# Substitutions in a minibinder against a DUF1508 domain-containing protein

The target was a DUF1508 domain-containing protein from Flavobacteriales.

Target sequence: MGKFVISKNTNGEFKYEFLNDNEDVILEKSAYKNKAMCLKVIESIKRNAQDDSKFYRKRTTDNECYFNLKSSNGQILGTSKIFEDKATREYAIQLVKIVSPNAPIENYSKKSIKTALKTVI

Starting binder: DPLSEEDKEIARKIARLLSKPGAMRDPKVMKSIRKLEKKVKNPKFKRNVEYILIMHHALKKGGKMDAEKARKYYIRQLENMINQ

In silico complex, binder last:
Amino acid sequence: MGKFVISKNTNGEFKYEFLNDNEDVILEKSAYKNKAMCLKVIESIKRNAQDDSKFYRKRTTDNECYFNLKSSNGQILGTSKIFEDKATREYAIQLVKIVSPNAPIENYSKKSIKTALKTVI
Amino acid sequence: DPLSEEDKEIARKIARLLSKPGAMRDPKVMKSIRKLEKKVKNPKFKRNVEYILIMHHALKKGGKMDAEKARKYYIRQLENMINQ
Repeated sequence: MGKFVISKNTNGEFKYEFLNDNEDVILEKSAYKNKAMCLKVIESIKRNAQDDSKFYRKRTTDNECYFNLKSSNGQILGTSKIFEDKATREYAIQLVKIVSPNAPIENYSKKSIKTALKTVI
Repeated sequence: DPLSEEDKEIARKIARLLSKPGAMRDPKVMKSIRKLEKKVKNPKFKRNVEYILIMHHALKKGGKMDAEKARKYYIRQLENMINQ
């Protein structure tokens, strides 16, 4: 089951991540002022992910596969991880489409647990 | 773009094939869908059929996605294209 995670970095900036069942980060974006902005972006992701034309399939200069998900006004809502090939990229796109509407939102991940522990001090 | 009547008929056949629980994992269903895909003219519709086949392949390779959630999702997408 996929999920969204919101976390705060050491600079005080917030990010969200969308994770697959293996807790791999599939889609992310950072540099938000607060948690509320991450929540707004997550809602925008849920709406825009229903439209395949919002998934911009791209390659790096090293010919590696990834994608951007964009809003209707062209703003990048998130950038994906690097995928081995087109097939694994397309599977991840389908995962976002199918799972994101009802995906839970958590305030930390396995990756963020260390950051959360530091913040408690 | 709205589907032609020929493509609508193909979409209805695919939706019927997917209507059975377990269809996303059923190789006989997917063989039938692959044959129908070859007849699809509308490019957006053809891509959506390809996504069904990609999802089946991933599920066959041990993908943890809920196959019944995926099945219902693709039926809904086909119905939307038929009724647009």

All structures and effects on binding were predicted computationally, and none was measured.

## Trial 1: K69->V and A70->I

For the K69->V, A70->I variant, predicted binding was about level with the starting binder's. The start could not be placed confidently on the target. In the variant's helix 4, V69 lay against target M1 and I70 grazed target I98, apparently to little benefit. The start remained the working design.

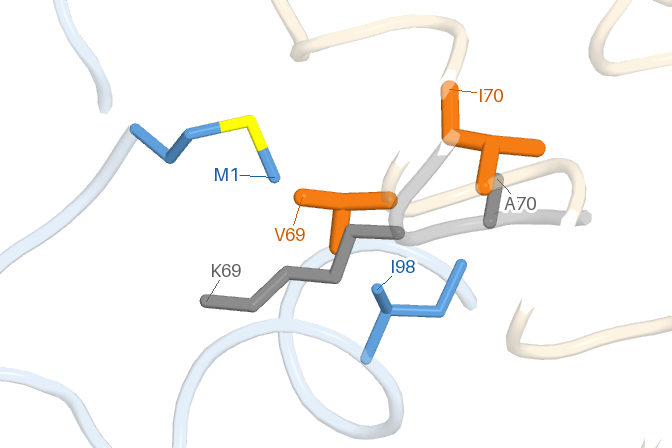
K69->V and A70->I with target M1 and I98, with old side chains gray, new ones orange and target residues blue. In every panel, a dashed line is a polar contact in that particular model; some don't hold up in repeat predictions, and the text doesn't count them.

## Trial 2: A58->L

A58->L, in helix 3, weakened predicted binding and was dropped. Neither version had a reliable pose, so no contacts explained the loss.

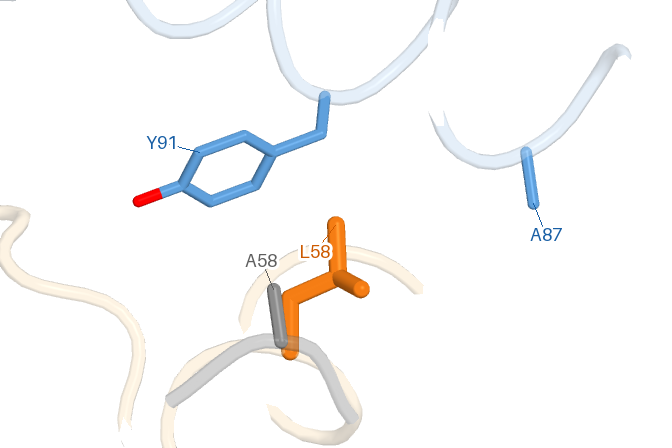
A58->L with target A87 and Y91.

## Trial 3: G63->E

The binder bearing G63->E was predicted to stick better and became the working design. It now had a defined pose, with E63, in the loop between helices 3 and 4, resting against target Y91. That contact may have helped, as may replacing a flexible glycine.

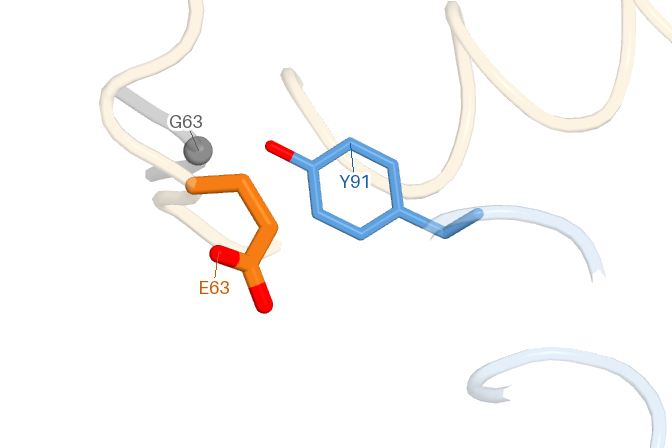
G63->E with target Y91.

## Trial 4: M55->L

With M55->L applied, modelled binding fell sharply, so M55 stayed. This helix 3 methionine had packed against target Y91, whereas the variant had no dependable pose. Leucine is also hydrophobic but is shorter and branched, suggesting that shape mattered here.

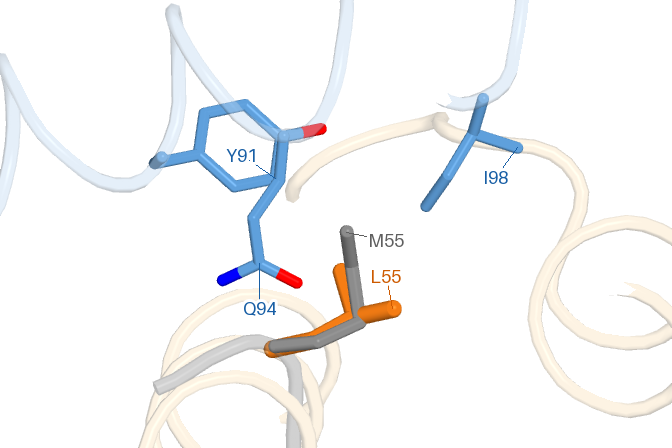
M55->L with target Y91, Q94 and I98.

## Trial 5: Y74->N

Next came Y74->N, and predicted affinity worsened greatly. From helix 4, Y74 had hydrogen-bonded to target Q94 and leaned on target I98. Asparagine probably lacked the reach and surface for those jobs, and the variant could not be placed reliably. Y74 was kept.

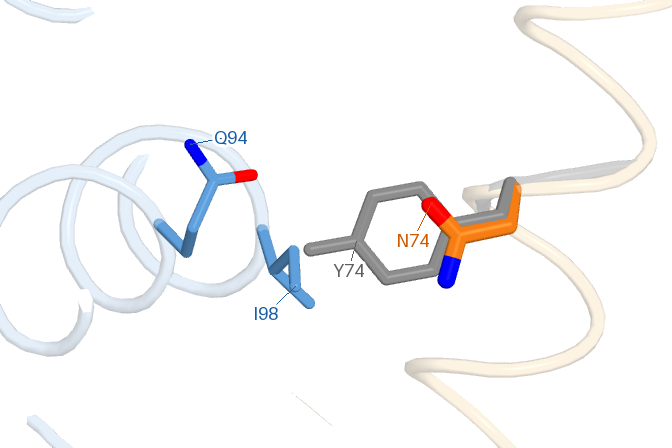
Y74->N laid onto the earlier design's pose, with target Q94 and I98.

## Trial 6: D66->L

For the D66->L variant, expected binding was far stronger, and it became the working design. In helix 4, D66 had contacted only target M1, while leucine reached L95 as well. Replacing a carboxylate with a hydrocarbon likely suited these nonpolar neighbours.

The interface also shifted. Binder Y51 gained packing against target E90, and binder K69 against target M1. Binder E63 left target Y91, and binder M65 left target I98 and V99.

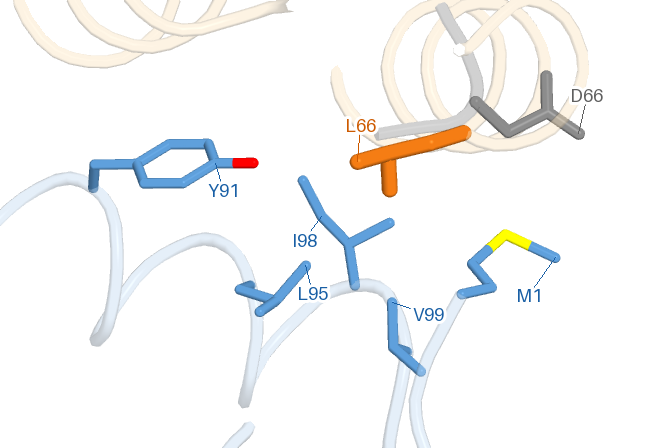
D66->L with target M1, Y91, L95, I98 and V99.

## Trial 7: K60->E

K60->E weakened computed binding and was set aside. The loop lysine had only brushed target N22, and glutamate found no lasting partner. The negative charge may have been unwelcome near target D21, though no contact showed this.

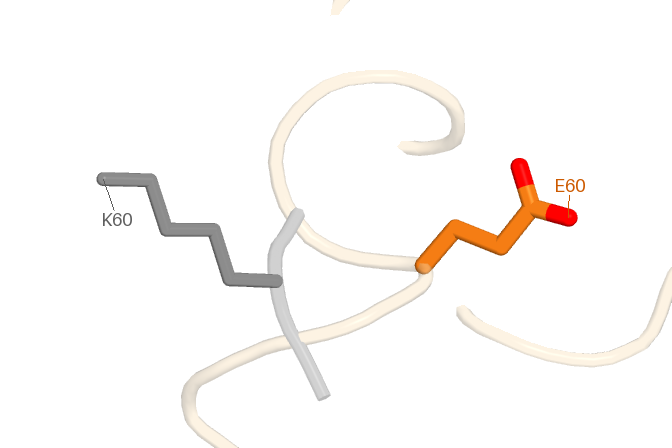
K60->E, with the old binder laid onto the new pose and no target residue close enough to draw.

## Trial 8: M55->S and E63->V

The binder bearing M55->S and E63->V was predicted to stick far worse, and neither was kept. Valine removed a negative charge near target D21, but serine gave up the side chain that had packed against target Y91 and Q94, and no trustworthy pose remained. Trial 4 made position 55 the likelier cause, although this pair could not establish that.

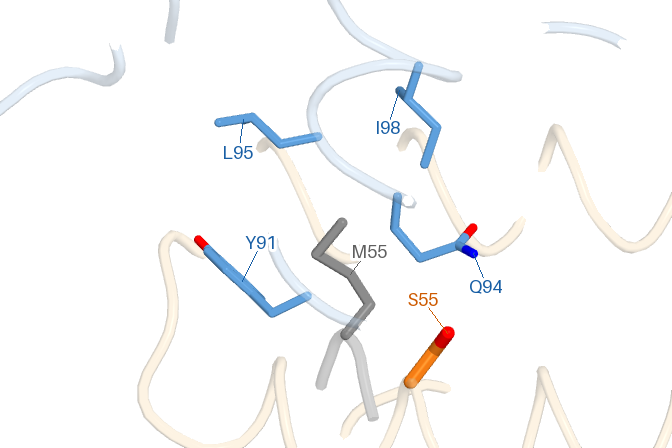
M55->S with target Y91, Q94, L95 and I98.

## Trial 9: K60->R and M65->S

With K60->R and M65->S applied, predicted binding went down, and both were discarded. R60 lost the lysine's faint contact with target N22. In helix 4, S65 only skimmed target M1, where methionine had packed, and binder Y51 also came away from target E90. Reduced hydrophobic contact was a plausible cause, but the substitutions were not tested separately.

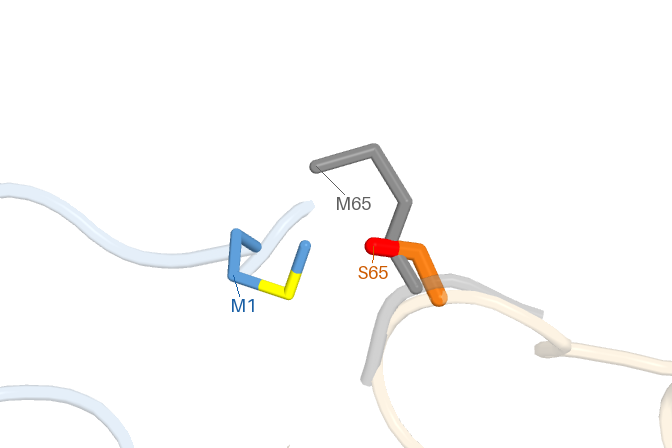
M65->S with target M1.

## Trial 10: M55->L

M55->L was tried again, now alongside L66, and predicted affinity worsened. Leucine held on to target Y91 but lost Q94, and a new hydrogen bond from binder E63 to target Y91 did not compensate. The penalty was milder than before, perhaps because L66 steadied the pose. M55 stayed.

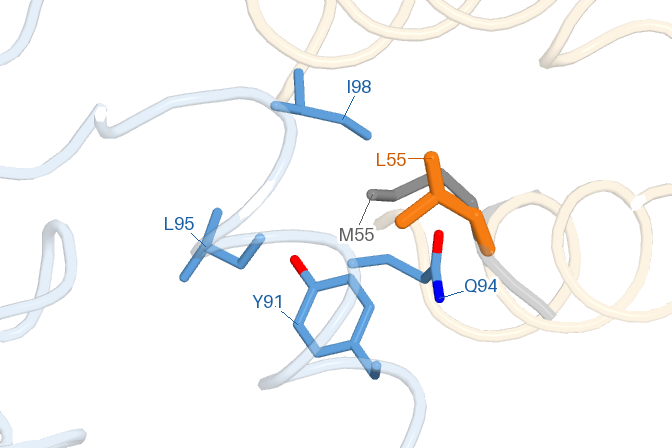
M55->L with target Y91, Q94, L95 and I98.

## Trial 11: E63->G

For the E63->G reversion, expected binding was on par with the working design's, and E63 stayed. By now the glutamate sat near the like charge of target D21, while glycine made no persistent contact. Its earlier advantage seemed to have lapsed once L66 arrived and its packing against target Y91 was lost.

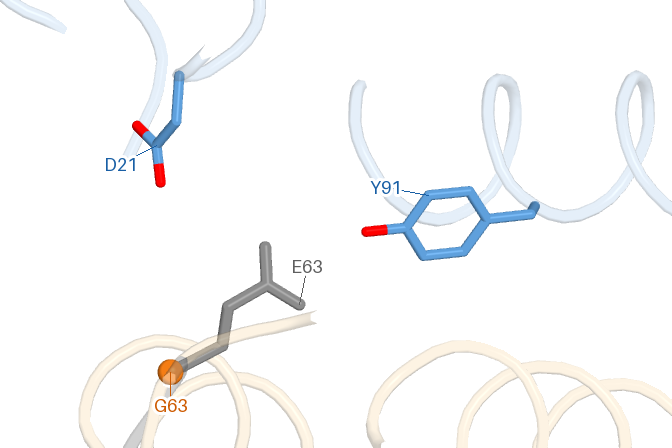
E63->G with target D21 and Y91.

## Trial 12: M55->E and E63->V

Together, M55->E and E63->V greatly weakened modelled binding and were dropped. The pose again became uncertain. A carboxylate was probably a poor substitute for methionine against target Y91 and Q94, though valine, never tried alone, may have contributed.

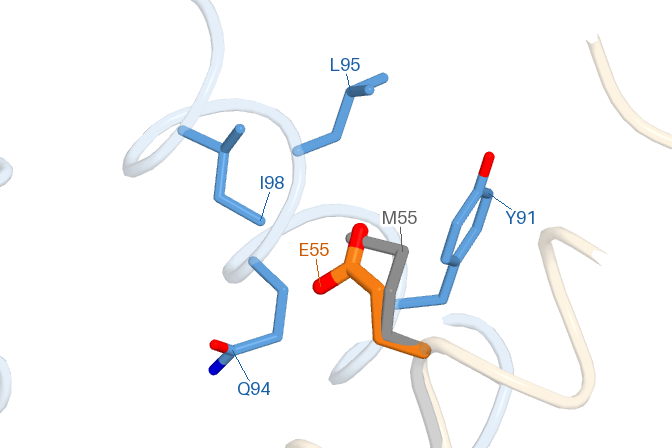
M55->E laid onto the earlier design's pose, with target Y91, Q94, L95 and I98.

## Trial 13: Y51->H

The binder bearing Y51->H was predicted to hold less well, so Y51 remained. From helix 3, tyrosine had hydrogen-bonded to target D52 and R57 and packed against target D52, E90 and Q94. Histidine packed and hydrogen-bonded with Q94 alone, apparently too short to span this polar patch.

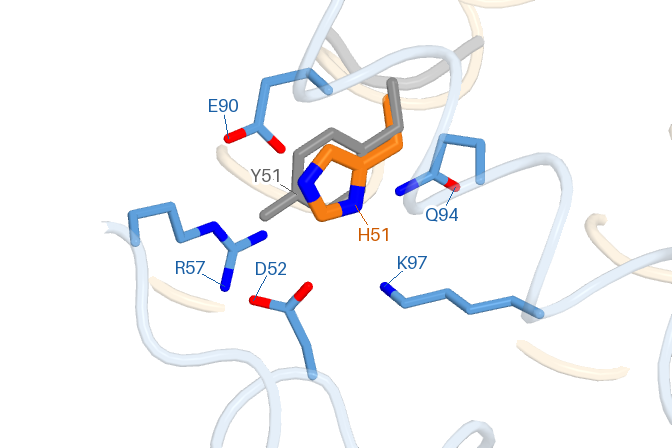
Y51->H with target D52, R57, E90, Q94 and K97.

## Trial 14: K60->H

With K60->H applied, computed binding stayed about flat, and K60 was retained. Histidine lost the glancing contact with target N22 at no clear cost. This suggested that glutamate's penalty in trial 7 had another source, possibly its charge.

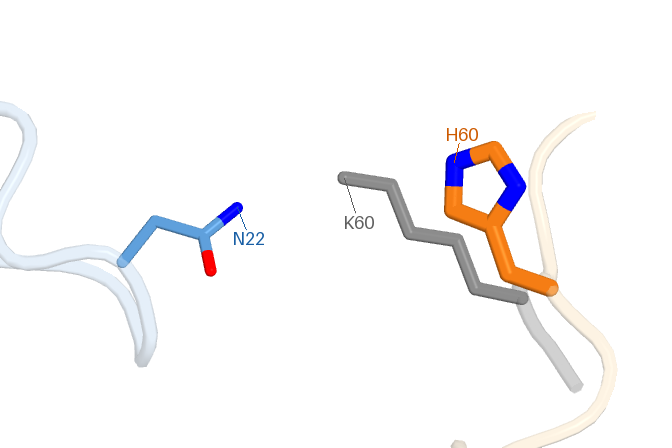
K60->H with target N22.

## Trial 15: H57->R and A58->F

Next came H57->R with A58->F, and predicted affinity improved greatly. Both helix 3 substitutions entered the working design. Alanine had touched only target Y91, whereas phenylalanine spread across A87, T88 and Y91. Binder R57 just reached target A87, where histidine had made no stable contact. The broad aromatic ring plausibly added useful packing, but this trial could not divide the credit.

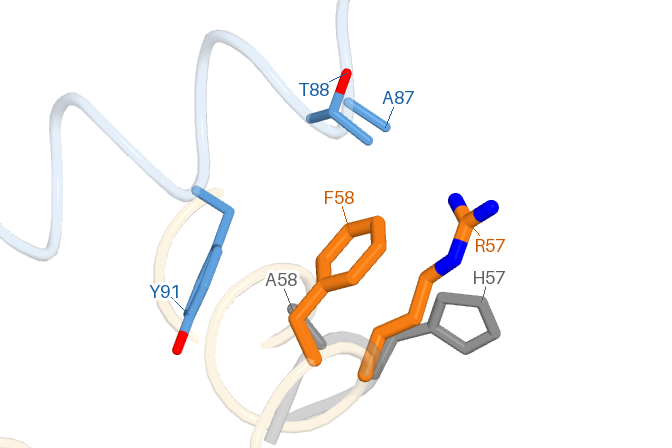
A58->F and H57->R with target A87, T88 and Y91.

## Trial 16: R57->H and Y74->F

For the R57->H, Y74->F variant, expected binding was weaker, and neither was kept. F74 still lay against target I98 but lacked the hydroxyl that had bonded to target Q94. Binder H57 lost the light touch on target A87, and binder Y51 lost its packing against target E90. The missing hydrogen bond may have mattered, but so may the arginine.

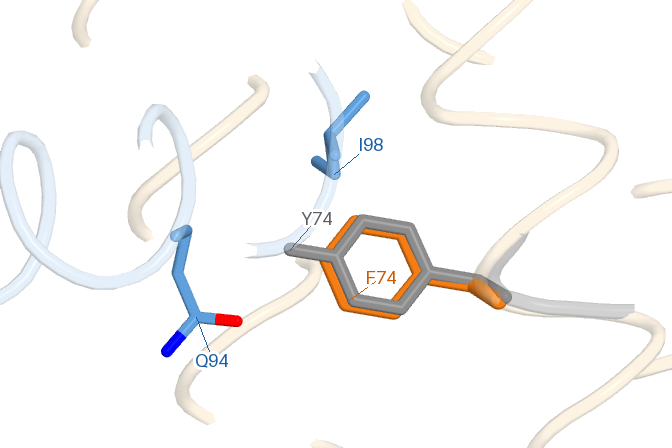
Y74->F with target Q94 and I98.

## Trial 17: E37->A

E37->A left predicted binding essentially unchanged and was not carried forward. Neither side chain at this helix 2 position engaged the target consistently, which fitted the result.

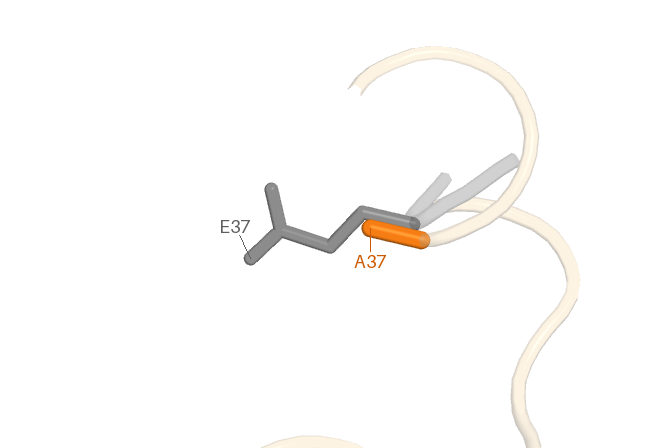
E37->A, with no target residue close enough to draw.

## The final design and what the target favored

The best design came from trial 15. It carried H57->R, A58->F, G63->E and D66->L, and had a confidently modelled interface and far stronger predicted binding than the start.

Final sequence: DPLSEEDKEIARKIARLLSKPGAMRDPKVMKSIRKLEKKVKNPKFKRNVEYILIMHRFLKKGEKMLAEKARKYYIRQLENMINQ

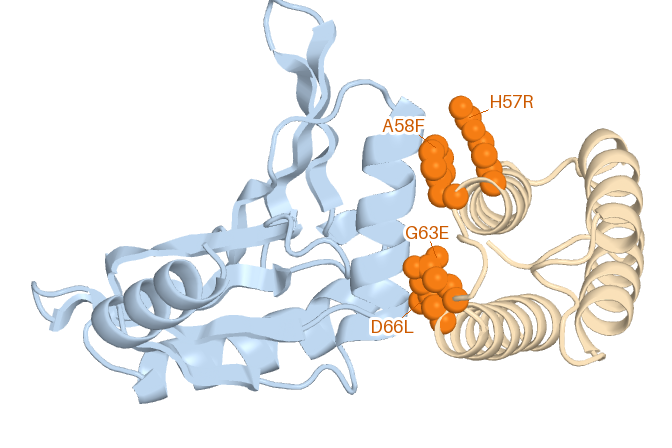
The final complex, with the target pale blue, the binder pale orange and side chains differing from the start as orange spheres.

The predictions favored binder helices 3 and 4 laid against the target's helical stretch from A87 to I98, with substantial hydrophobic side chains at the centre. Methionine was preferred at binder position 55, finally lying against target Y91 and I98, and leucine at 66, against target M1 and L95. Binder F58, introduced together with R57, covered target A87, T88 and Y91.

Two binder tyrosines combined packing with hydrogen bonds, Y51 bonding to target D52 and R57, and Y74 to target Q94. Further packing, never tested in isolation, came from binder I54 on target E90 and Y91, M65 on target M1, K69 on target M1 and I98, and Y73 on target K97 and I98.

On the binder, the predictions disfavored every variant that replaced M55, the smaller polar residues tried at 51 and 74, and the acidic residues at 60 and 66. They also depended on context. E63 helped early but later appeared dispensable, and leucine at 58 hurt the starting binder, so bulk alone was no guarantee there.